Nanobody side chains at a DUF551 domain-containing protein

This site on a DUF551 domain-containing protein poses a problem of mixed chemistry. Hydrophobic side chains on strands and a neighbouring loop lie among glutamates, so a binder, here a nanobody, has to cover nonpolar surface while accommodating negative charge. All structures and all effects of sequence changes described here are computed predictions, not measurements.

Target: MSGWIKVSGTEDVPIGEWLVIMANGKKGFCEVNKTRNGTIAVINGHFYFDLAPVIAYHALPTYEEEINNG

Starting nanobody: QVQLQESGGGLVQPGGSLRLSCAASGFTFSTYLAGWFRQAPGKEREFVAASLQPHDITNYADSVKGRFTISTDNAKNTVYLQMNSLNSGDTAVYYCAAALRVRASVFRPENYDYWGQGTQVTVSS

Numbering is sequential along each chain, rather than by an antibody convention. Every swap is in the nanobody, and each mutant is compared with the working design, the best so far.

Mutant 1. A104->K. This CDR3 alanine packs against target E17, F29 and E31, and its backbone hydrogen-bonds to E17. The modelled interaction gets much weaker, with no reliable pose. Although lysine complements the glutamates in charge, it is probably too long for the space.

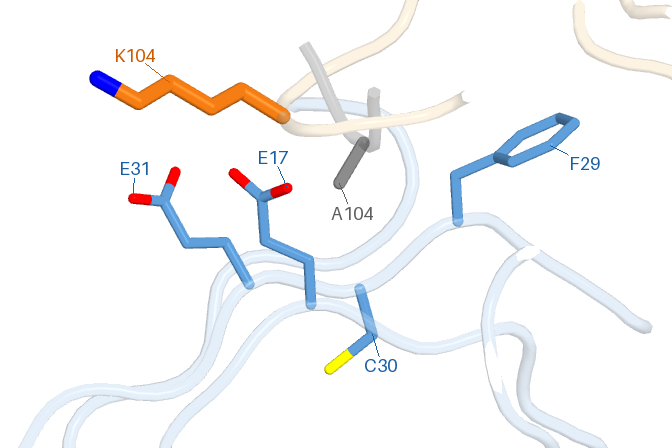
A104->K beside target E17, F29, C30 and E31, with the old side chain gray, the new one orange and target residues blue. The close-ups each come from a single predicted structure, whose polar contacts are dashed; some don't hold up in repeat predictions, and the text doesn't count them.

Mutant 2. H55->P. In CDR2, the histidine rests on target L19 and H58 and makes a backbone hydrogen bond to K27. The result is a large predicted loss, and the nanobody cannot be placed with confidence. Proline removes the aromatic ring and restricts the backbone, either of which could matter.

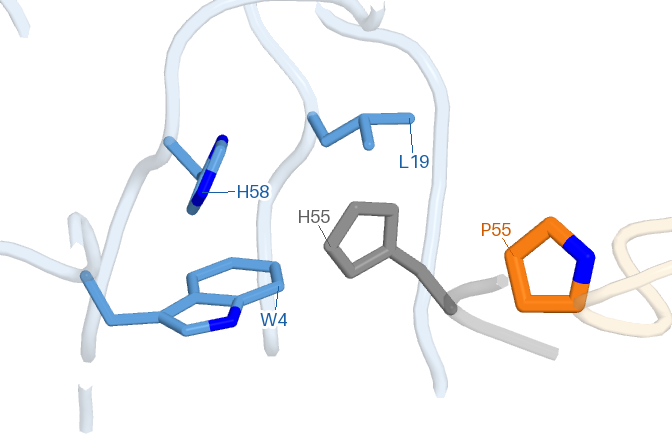
H55->P with target W4, L19 and H58.

Mutant 3. Y32->V. This CDR1 tyrosine has no consistent contact with the target. Predicted binding is about the same. The valine packs on target Y63, and nanobody V102 gains a backbone hydrogen bond with target P61, but these additions bring no clear benefit. Y32 stays.

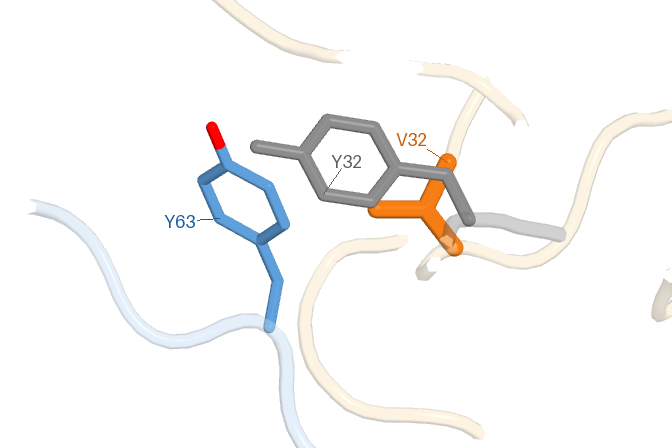
Y32->V near target Y63.

Mutant 4. H55->E. An acid replaces the ring that lies on target L19 and H58. The modelled interaction weakens sharply, leaving no dependable pose. A carboxylate is costly to strip of water, and is probably a poor cover for leucine.

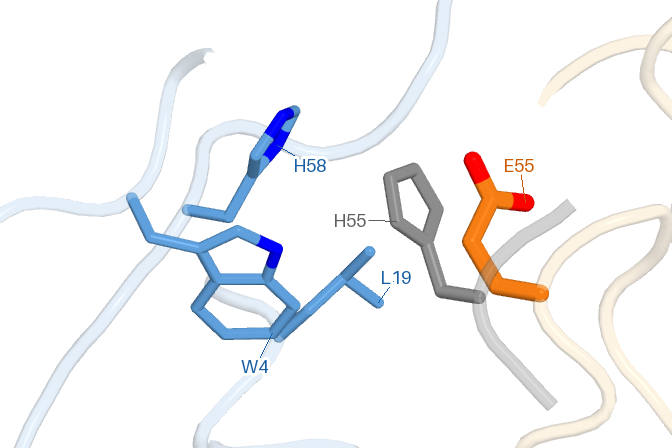
H55->E laid onto the earlier design's pose, with target W4, L19 and H58.

Mutant 5. Y32->H. The tyrosine, still without a steady target partner, becomes a smaller aromatic residue. The prediction hardly moves. Like valine, histidine packs on target Y63, so side-chain contact from this position seems to be worth little.

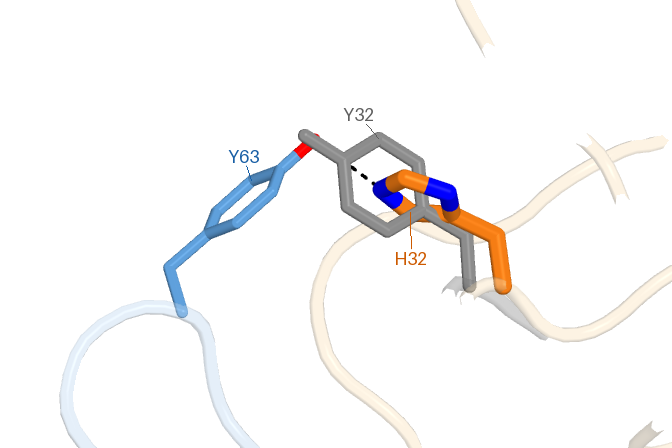
Y32->H near target Y63.

Mutant 6. S105->A. The CDR3 serine hydrogen-bonds to target E31, and alanine lacks its hydroxyl. The modelled interaction holds level. Alanine only grazes target E17 and E31, which suggests that the bond is dispensable, perhaps because water serves the glutamate equally well.

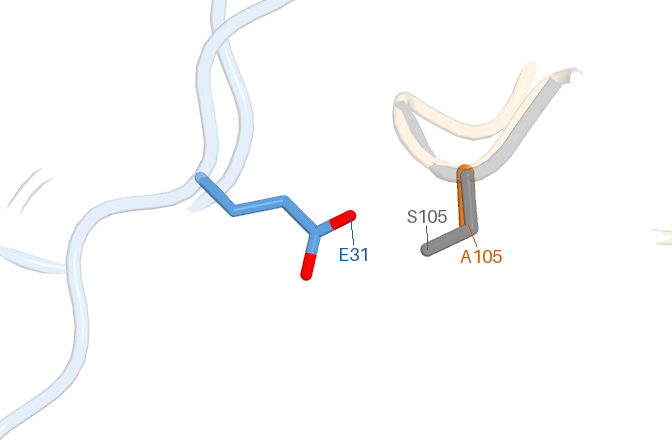
S105->A beside target E31.

Mutant 7. T31->K. This CDR1 threonine just brushes target Y63. There is no clear predicted gain or loss. The lysine packs against target E66 and forms a salt bridge with it, but such a pair may only repay its cost in lost hydration and flexibility. The starting sequence remains the working design.

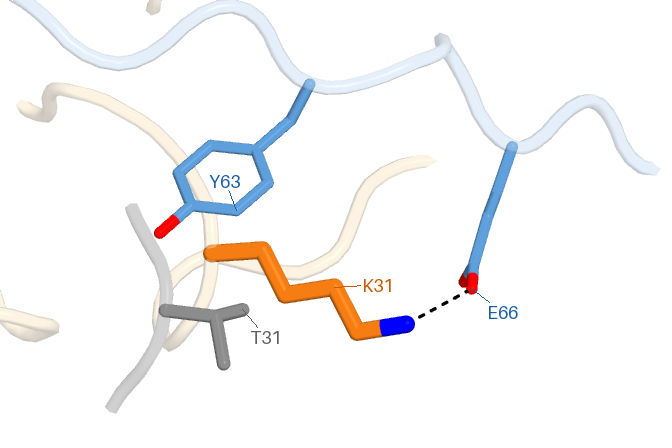
T31->K with target Y63 and E66.

Mutant 8. Y32->G. The tyrosine, which makes no lasting target contact, loses its whole side chain. The modelled interaction gets stronger, and G32 enters the working design. Glycine itself scarcely meets target Y63, but elsewhere nanobody Q53 gains a backbone hydrogen bond to Y63, H55 packs on target P61, and L100 packs on target E65. Extra room or backbone freedom probably lets the nanobody settle against this target loop.

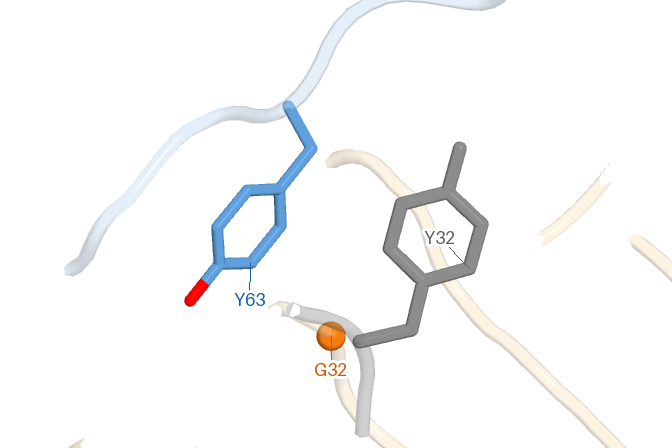
Y32->G near target Y63.

Mutant 9. G32->T. A small, branched side chain replaces the glycine that grazes target Y63. A predicted loss follows. Threonine finds no steady partner, and nanobody Q53 loses its bond to Y63. Nanobody H55 leaves target P61 and contacts W4 and H58. Even a modest side chain appears to undo the fit that glycine allows, so G32 stays.

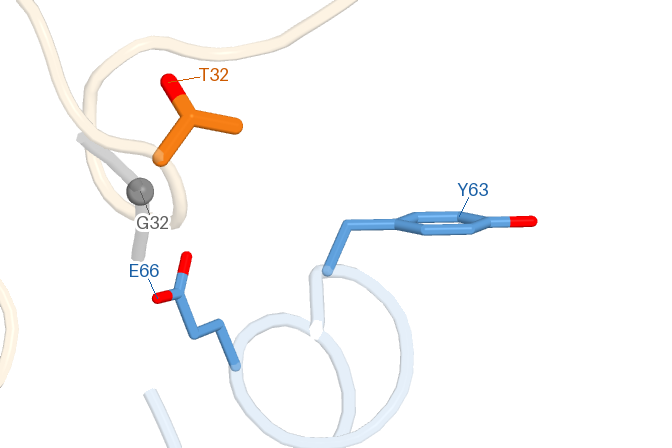
G32->T with target Y63 and E66.

Mutant 10. A104->M. The alanine tucked against target E17, F29 and E31 becomes a long, uncharged residue. Predicted binding falls steeply. Methionine still packs on E17 and E31, but loses F29 and the backbone bond to E17. Nanobody R103 also loses its salt bridge to E17, and S105 its bond to E31. Taken with the lysine result, this points to size: a long side chain probably pushes CDR3 out of place.

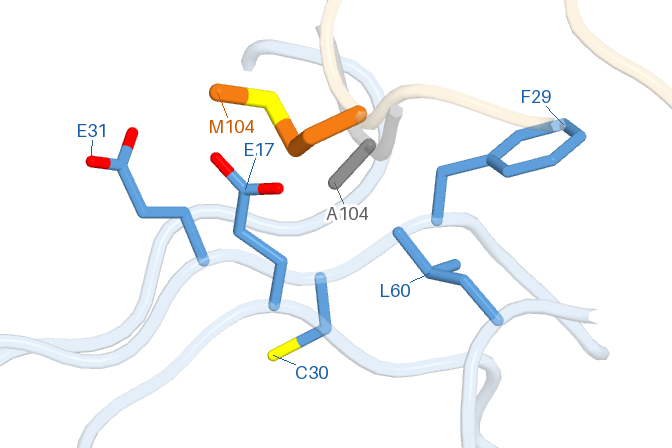
A104->M with target E17, F29, C30, E31 and L60.

Mutant 11. S105->E. The serine that hydrogen-bonds to target E31 becomes an acid itself. The modelled interaction is essentially unchanged. The like charges sit close together, nanobody A104 stops packing on target F29 and E31, and R103 stops packing on target E17. These contacts do not explain the neutral result, though it agrees with the tolerance of alanine here. S105 is retained.

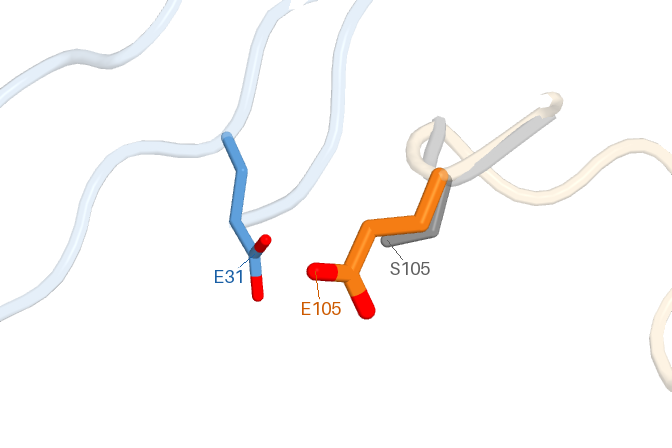
S105->E beside target E31.

Mutant 12. I57->V. This CDR2 isoleucine lies across target L19, K27, G28 and F29. The swap gives a predicted gain, and V57 joins G32 in the working design. Valine keeps the same partners, while nanobody H55 now packs on target H58 as well as P61. Being one carbon smaller may let CDR2 sit more snugly without giving up hydrophobic cover.

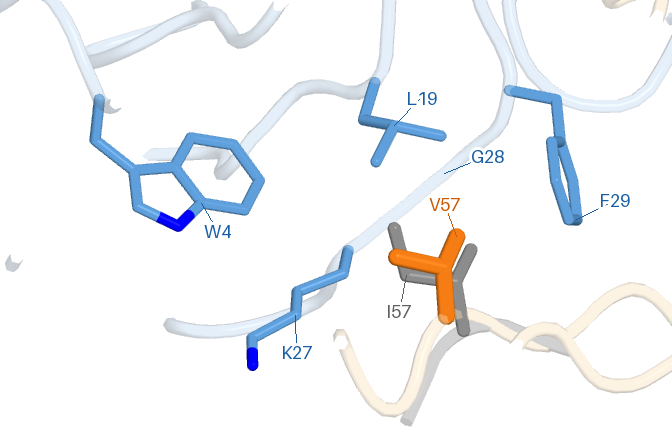
I57->V with target W4, L19, K27, G28 and F29.

Mutant 13. L52->E. In the working design, this CDR2 leucine contacts target L19, F29, P61 and Y63. The modelled interaction becomes far weaker, and no convincing pose emerges. The likely cause is a charge placed in the middle of a nonpolar patch, with nothing to compensate for its burial.

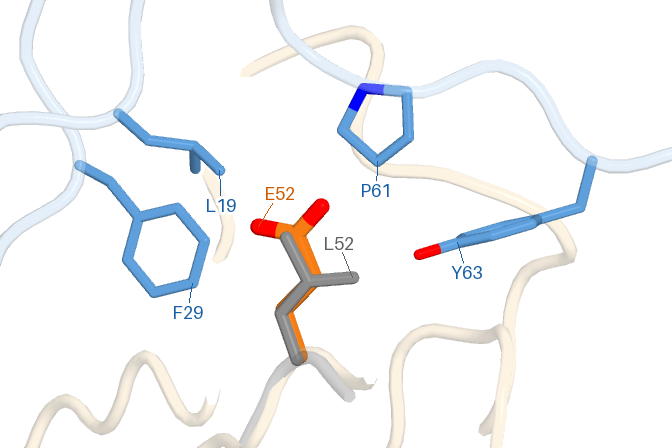
L52->E laid onto the earlier design's pose, with target L19, F29, P61 and Y63.

Mutant 14. H55->W. The histidine now packs on target L19, H58 and P61, with its backbone bonded to K27. Predicted binding stays roughly where it is. Tryptophan preserves all of this, reaches target W4 and hydrogen-bonds to H58. However, nanobody T31 and L52 lose their packing on target Y63, and L100 loses its backbone bond to it. The larger ring seems to trade one set of contacts for another, and H55 stays.

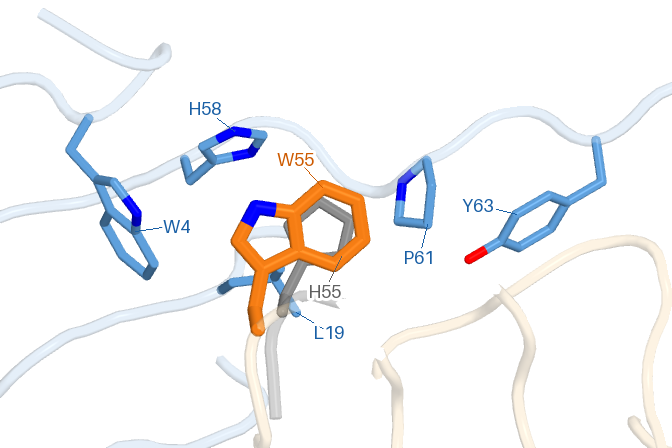
H55->W with target W4, L19, H58, P61 and Y63.

Mutant 15. H55->I. The same histidine, on target L19, H58 and P61, gives way to a branched aliphatic residue. The predicted loss is large. Isoleucine packs on target W4 and L19 and keeps the backbone bond to K27, but misses H58 and P61. Nanobody L52 and Q53 also lose their contacts with target Y63. Since tryptophan is tolerated while proline, glutamate and isoleucine are not, a flat aromatic ring probably matters more than hydrophobicity alone.

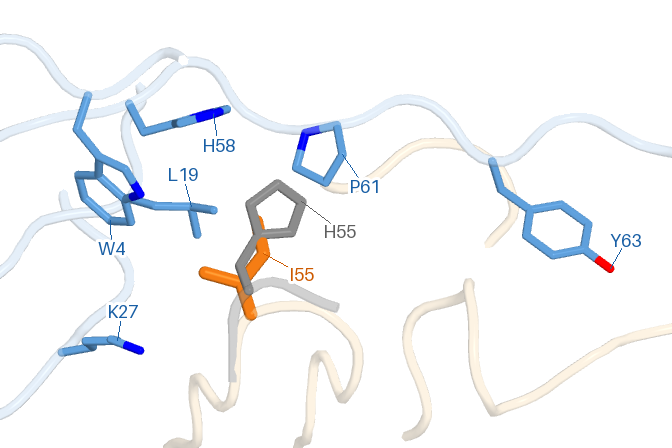
H55->I with target W4, L19, K27, H58, P61 and Y63.

Mutant 16. G32->Y. The glycine at the edge of target Y63 reverts to tyrosine, this time with V57 present. The modelled interaction gets weaker. Tyrosine again has no consistent target contact. Nanobody T31 gains packing on target P61, but H55 loses it, and L52 and Q53 part from target Y63. This supports the inference that glycine helps by letting other residues reach that loop.

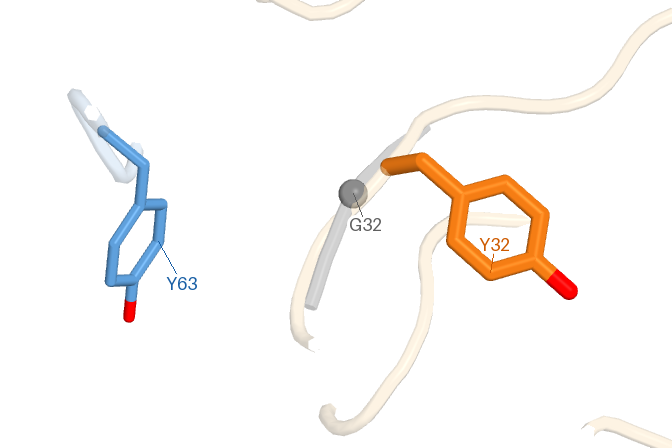
G32->Y near target Y63.

The best design overall carries Y32->G/I57->V. Its predicted binding is far stronger than that of the starting nanobody, and its interface is modelled with confidence.

Final nanobody: QVQLQESGGGLVQPGGSLRLSCAASGFTFSTGLAGWFRQAPGKEREFVAASLQPHDVTNYADSVKGRFTISTDNAKNTVYLQMNSLNSGDTAVYYCAAALRVRASVFRPENYDYWGQGTQVTVSS

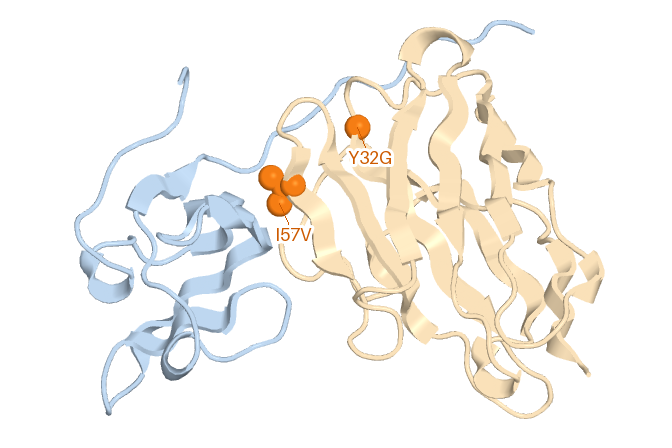
The whole final complex, with the target pale blue, the nanobody pale orange and the side chains changed from the start, at positions 32 and 57, as orange spheres.

For this target, the predictions favor close nonpolar cover of L19, F29 and P61. Nanobody L52 is central to that cover and should not be made acidic. Valine is preferred to isoleucine at position 57, and position 55 appears to need an aromatic ring, histidine or tryptophan. Nanobody L33, V102 and V106 complete the patch, though they are untested here.

The predictions also favor small residues where the chains approach closely. Alanine at nanobody position 104 fits against target E17, F29 and E31, leaving R103 its salt bridge to E17, and long side chains there are best avoided. Glycine is preferred at position 32, apparently because it lets nanobody L52, Q53 and L100 engage the target loop around Y63. Polar pairing at positions 31 and 105 matters less: adding a salt bridge to target E66 or removing a hydrogen bond to target E31 leaves predicted binding about the same.